The target is the TPM domain-containing protein from Bythopirellula goksoeyrii.

Target sequence: MKSMNSMSKEASDRITEAVSAAEYRTSAEIKVIVLSYCWTDIREKAESLFYKYELHETQDRNAVMILLVLVNHEFLVYGDKGIHEKVEEDFWSTVCSAMREKFQAGNLVDGLCTGVERVGDQLATYFPRAEDDVNEVTDEVVHED

Starting binder sequence: DLIKILKEKIAIREEKMKKNPFFYVPNKKKKKDKKKEKEDAEEKREQKINRVYAMLKFILEKLEENQ

Here is the predicted structure of the unmutated complex.
Amino acid sequence: MKSMNSMSKEASDRITEAVSAAEYRTSAEIKVIVLSYCWTDIREKAESLFYKYELHETQDRNAVMILLVLVNHEFLVYGDKGIHEKVEEDFWSTVCSAMREKFQAGNLVDGLCTGVERVGDQLATYFPRAEDDVNEVTDEVVHED
Amino acid sequence: DLIKILKEKIAIREEKMKKNPFFYVPNKKKKKDKKKEKEDAEEKREQKINRVYAMLKFILEKLEENQ
Repeated sequence: MKSMNSMSKEASDRITEAVSAAEYRTSAEIKVIVLSYCWTDIREKAESLFYKYELHETQDRNAVMILLVLVNHEFLVYGDKGIHEKVEEDFWSTVCSAMREKFQAGNLVDGLCTGVERVGDQLATYFPRAEDDVNEVTDEVVHED
Repeated sequence: DLIKILKEKIAIREEKMKKNPFFYVPNKKKKKDKKKEKEDAEEKREQKINRVYAMLKFILEKLEENQ
């Protein structure tokens, strides 16, 4: 049964490690947020969370949020305008399709890690890491009920 | 027993969700393609049903906490 209300600590640690590895290569921020439920339009929720976690406040407008809603079985990859302007039009759907394959196999952690790694590759290409600026946003996965 | 009925309804929906366990929502809406809009309408309907399902699971959890 993969429709749990929350993720284990081991799963969260794996995702945090993937985020840290990706952010090591880029000046951009990647945030993974896992919710149990969402009663409203997930896109509206994602915009609210983007503001709440100050992801819109990067200098290059290049933060990316990955939002998973466990019980709703919904997810969204939300990129700020700076990264949207640089990636190819089908990049987001390609990332989401790869994540969805893992989710369909029951591998939630692998799906989130796949999304982080693919987004990280693009961020590293367009916003390579400056050696002195790696801690704008905490890498930890956010769990909200 | 209401809790038993809710569990049965939830199990039925969960079985259907195994075939399409997760829906992604595009980051940005494109206003252009009518064919893609019609294909997306069924996914939007399924997403709304999953939202109702999530509400029912939340209610069930609260009912079981009171027992």

All structures and binding outcomes here were predicted by computation, and none was measured.

In round 1, with F23N+R51N+Y53Q, the binder was predicted to hold the target less firmly than its parent, the best design so far. In the parent, loop residue F23 formed backbone hydrogen bonds with target H73 and F75, while R51 and Y53 in helix 2 lay against target W39 and V71. The variant had no reliable pose. Smaller, polar amides may have covered those two hydrophobic side chains poorly.

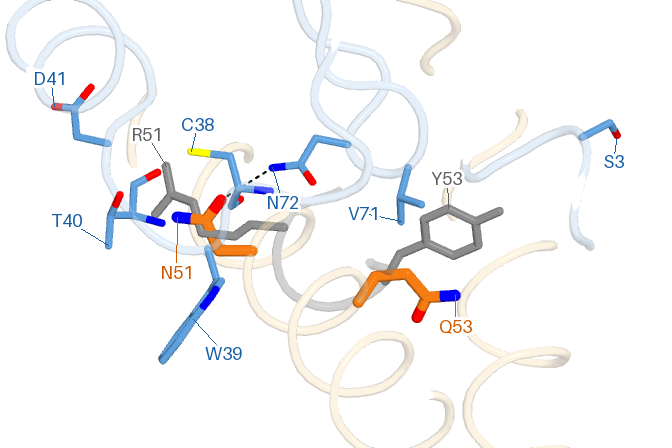
R51N and Y53Q near target W39 and V71, with old side chains gray, new ones orange and target residues blue. These views use one predicted model apiece and draw its polar contacts as dashes; the discussion ignores those that don't recur across predictions.

In round 2, under F23Y+K29R+R51E+Y53R, predicted binding was far worse. The same three interface positions changed, along with loop residue K29, which had no steady contact. The binder could not be placed with confidence. Glutamate at 51 may have been repelled by nearby target D41, although no edit was tested alone.

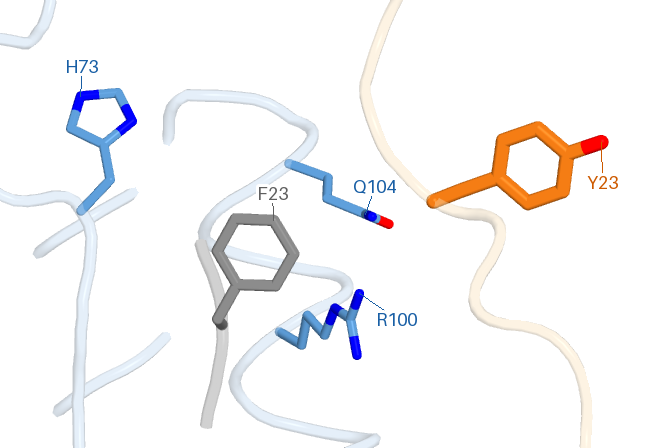
F23Y near target H73, R100 and Q104, with the variant laid onto the parent's pose.

In round 3, with M17R+F22Y+Y24W+M55N, the binder was expected to bind less avidly. Its F22 had nestled among target L68, H73, E74, F75, F103 and L108, and its Y24 against target F75 and C96. The methionines, in helices 1 and 2, had touched target H73 and W39, respectively. No dependable pose emerged, but burying a hydroxyl in the largely hydrophobic pocket around position 22 could have been costly.

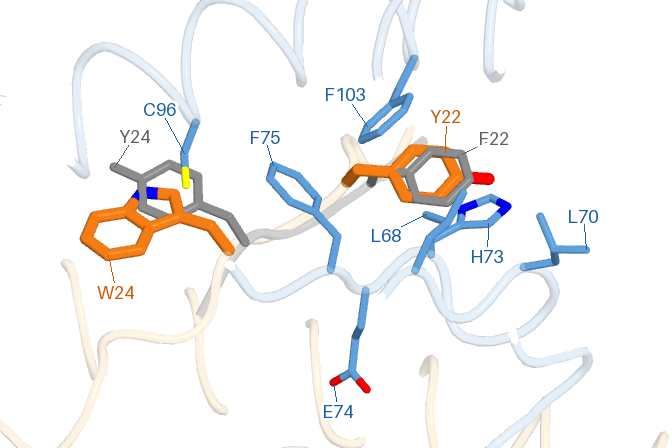
F22Y and Y24W near target L68, F75, C96 and F103.

In round 4, carrying F22W+F23T+K44E+Q47M, the binder was predicted to bind better than the parent. W22 kept the contacts of phenylalanine and also reached target L70, suggesting that the larger ring filled the pocket more fully. T23 preserved both backbone pairings, which evidently did not require an aromatic side chain.

In helix 2, the previously uninvolved position 44 now formed a salt bridge with target R43, though it also approached the like-charged target D41. M47 only grazed the surface where glutamine had packed on target E74, and binder N50 shifted its hydrogen bond from target N72 to E74. No single edit could take the credit, and all four passed into the new parent.

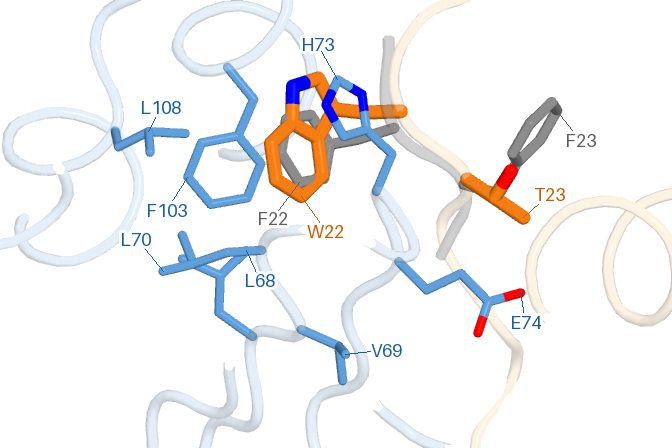
F22W and F23T near target L68, L70, H73, F103 and L108.

In round 5, with M17A+P21S+A54F+F58Y, the modelled binder held the target less firmly. A17 lost contact with target H73, and S21, in the loop, no longer packed on target Q104. In helix 2, F54 reached target H73 as well as N72, while Y58 left target Y37 and W39 for V71. Binder R51 also left target W39, forming a salt bridge with target E74. The bulk added at 54 may have pushed the helix off the aromatic patch.

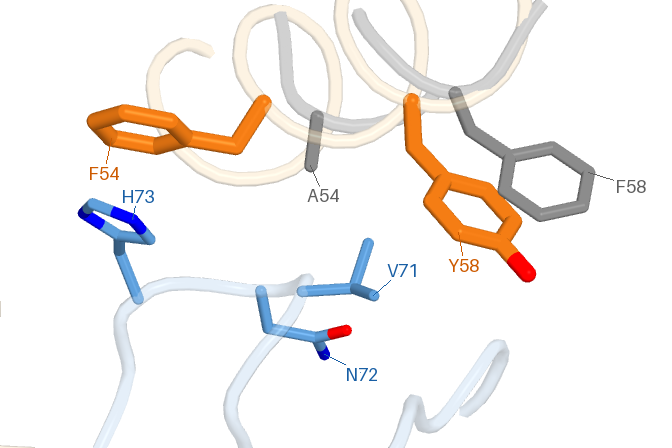
A54F and F58Y near target V71, N72 and H73, with the old binder laid onto the new pose.

In round 6, under K29R+Y53F+M55K+K57P, computed binding was worse, and the pose became uncertain. Binder Y53 and K57 had both rested on target V71, and M55 on target W39. Proline lacks the backbone hydrogen donor that a helix needs, so a distorted helix 2 was a plausible cause.

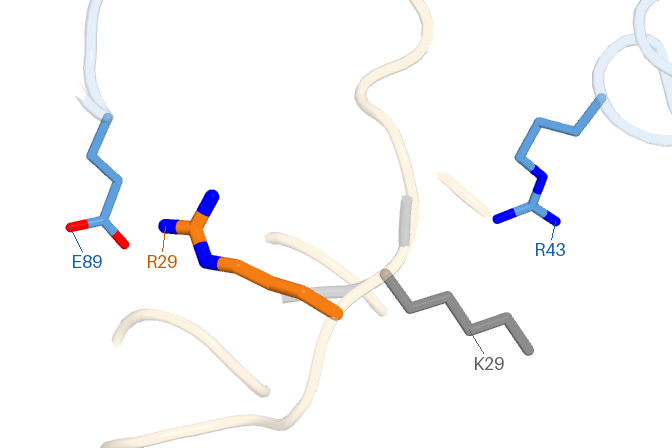
K29R near target R43 and E89.

In round 7, with N27H+M47Y, the binder was expected to bind far less avidly. Loop residue N27 had packed on target Y78 and hydrogen-bonded to target H84, while M47 had only brushed target D41, I42, R43 and E74. Either rigid ring might have crowded its site, but without a trustworthy pose the cause stayed open.

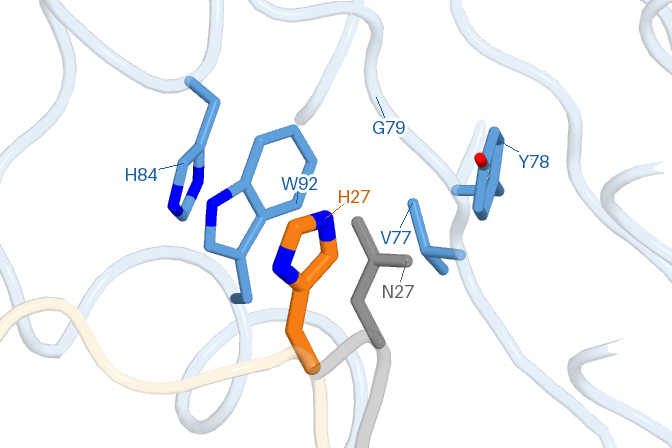
N27H near target V77, Y78 and H84.

In round 8, carrying K29F+F58L, the binder was predicted to bind far worse than the parent and had no clear placement. K29 had made no lasting contact, whereas F58 had lain against target Y37 and W39. Leucine kept the hydrophobic character but lost the flat ring, which may have mattered against two aromatic partners.

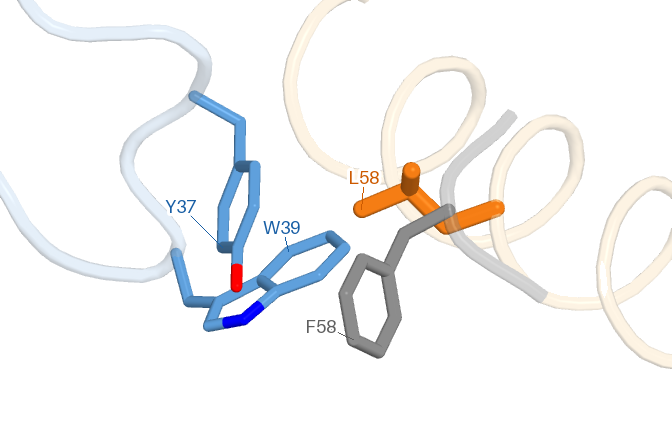
F58L near target Y37 and W39.

In round 9, with V25L+Y53K, the binder was predicted to hold the target much less firmly. Loop residue V25 had packed on target I42, R43 and L76 while pairing its backbone with target F75. Valine's branched side chain favors such strand-like geometry, and leucine may have fitted less well. Lysine also removed the ring beside target V71. The model was too uncertain to separate these effects.

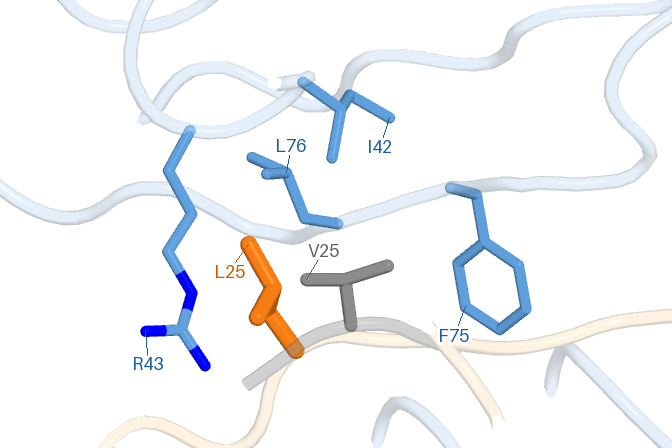
V25L near target I42, R43, F75 and L76.

In round 10, under N27L+Y53R, predicted binding was far worse, again without a credible pose. Leucine could not reproduce the side-chain hydrogen bonding of N27, which had been bonded to target H84. Arginine replaced the aromatic cover on target V71 with a flexible, charged chain. Either loss could have contributed.

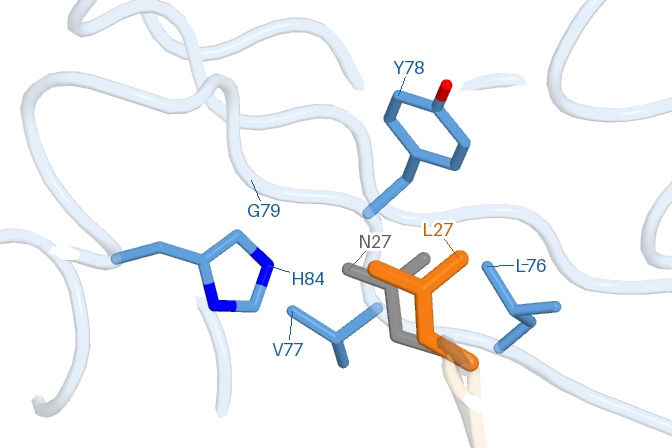
N27L near target L76, Y78 and H84.

In round 11, with N27E+E65Y, the binder was expected to bind less avidly. E27 still touched target Y78 and hydrogen-bonded to target H84, and position 65, near the end of helix 2, stayed clear of the target. Binder K30 gained contact with target E89, while W22 lost target L70. The longer, charged residue at 27 may have shifted the loop, though the contacts offered little explanation.

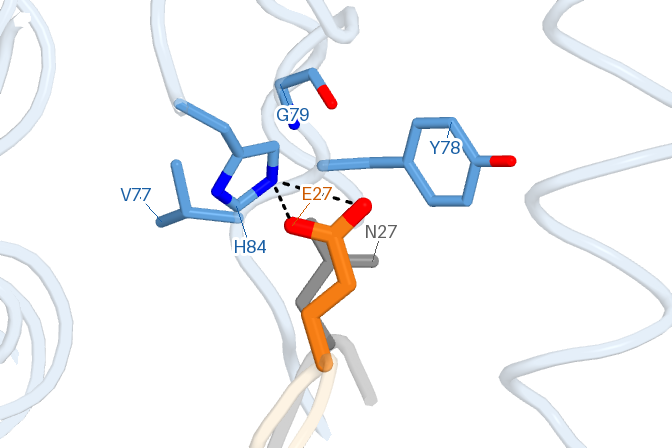
N27E near target V77, Y78 and H84.

In round 12, carrying W22N+M55Y, the binder was predicted to bind far worse than the parent, and no convincing complex formed in the model. W22 had touched seven target residues, including L68, F75, F103 and L108. A small amide would probably leave that hydrophobic pocket underfilled. Replacing M55 beside target W39 may have added to the loss.

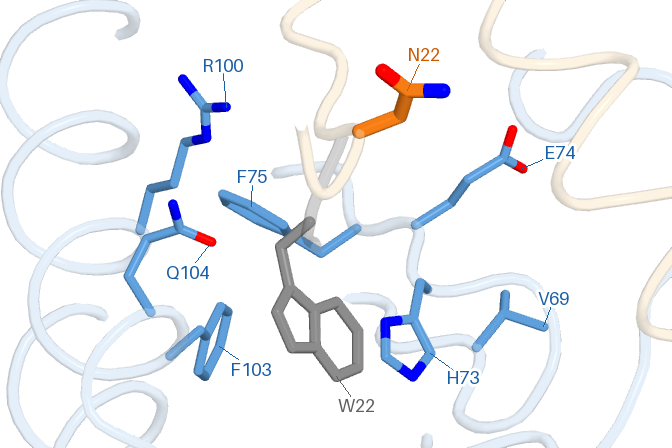
W22N near target H73, F75 and F103, with the variant laid onto the parent's pose.

In round 13, with I12V+D40E+L56Y, the modelled binder held the target more firmly. Position 12 in helix 1 and positions 40 and 56 in helix 2 had no steady target contact before or after. The only new contact was between binder A54 and target V71. The helices may have settled differently, but the contacts did not establish why the prediction improved. This variant became the parent.

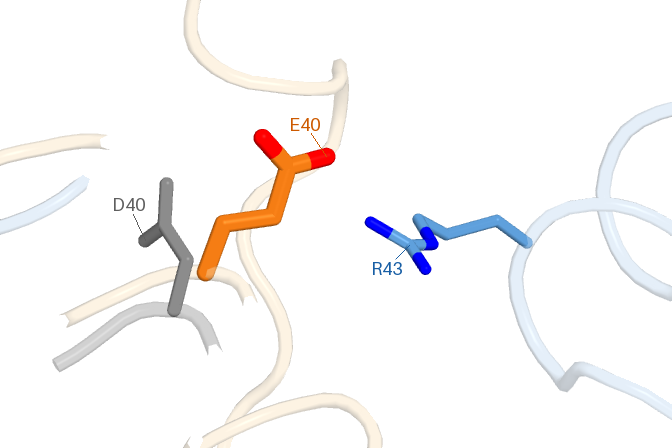
D40E near target R43.

In round 14, under Y24P+F58Y, computed binding was worse. P24 packed on target F75, C96 and R100 as tyrosine had, and Y58 kept target Y37 and W39. The unchanged contacts left the decline unexplained.

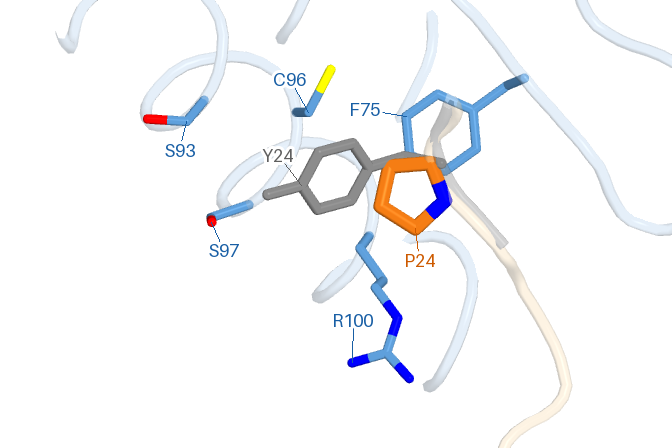
Y24P near target F75, C96 and R100.

In round 15, with Y24V+K28P+F58Y, the binder was expected to bind about as before. V24 and Y58 retained their predecessors' partners, P28 gave up a faint loop contact with target H84, and binder W22 gained packing on target Q104. Position 24 apparently did not need a large aromatic ring. The parent was retained.

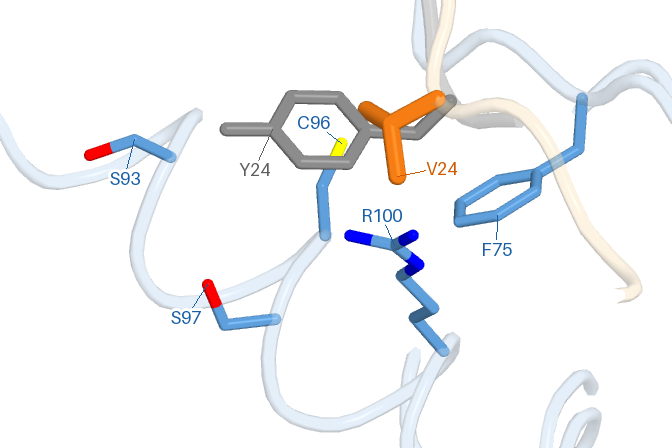
Y24V near target F75, C96 and R100.

In round 16, carrying Y24P+E43L, the binder was predicted to bind far better than the parent, and both edits were kept. P24 again packed on target F75, C96 and R100. In helix 2, L43 just touched target R43, where glutamate had made no steady contact. Binder E40 gained a salt bridge with target R43 and binder A54 reached target W39, while W22 lost a backbone hydrogen bond to target Q104.

Proline may have stiffened the loop, and leucine may have steadied the helix. Since Y24P had also appeared in the unfavorable round 14, the gain could not be assigned to proline alone.

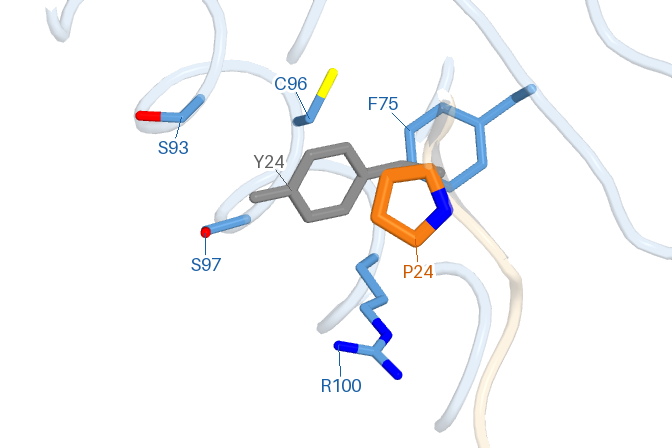
Y24P beside target F75, C96 and R100.

This design was the best overall, with a confidently modelled interface and far better predicted binding than the start. It carried I12V+F22W+F23T+Y24P+D40E+E43L+K44E+Q47M+L56Y.

Final binder sequence: DLIKILKEKIAVREEKMKKNPWTPVPNKKKKKDKKKEKEEAELEREMKINRVYAMYKFILEKLEENQ

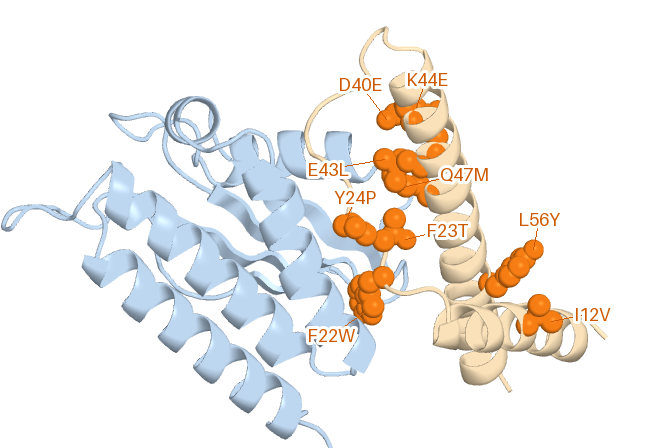
The final complex, with the target pale blue, the binder pale orange and side chains that differ from the start as orange spheres.

The predictions favored a binder loop anchored by a large aromatic at 22, with tryptophan in the pocket formed by target L68, F75, F103 and L108. Positions 23 and 25 paired their backbones with the target strand around H73 and F75, a role that suited threonine and valine. Compact hydrophobic residues were accommodated at 24, and no tested replacement of N27 appeared in an improved design.

Along binder helix 2, the predictions favored Y53 on target V71, a small residue at 54, and R51 and F58 against the patch formed by target Y37 and W39, with an acidic side chain within reach of target R43. Changes to avoid included a small polar residue at 22, loss of the rings at 53 or 58, bulk at 54 and proline within the helix. Because every round combined edits, these preferences remained inferences from groups of changes.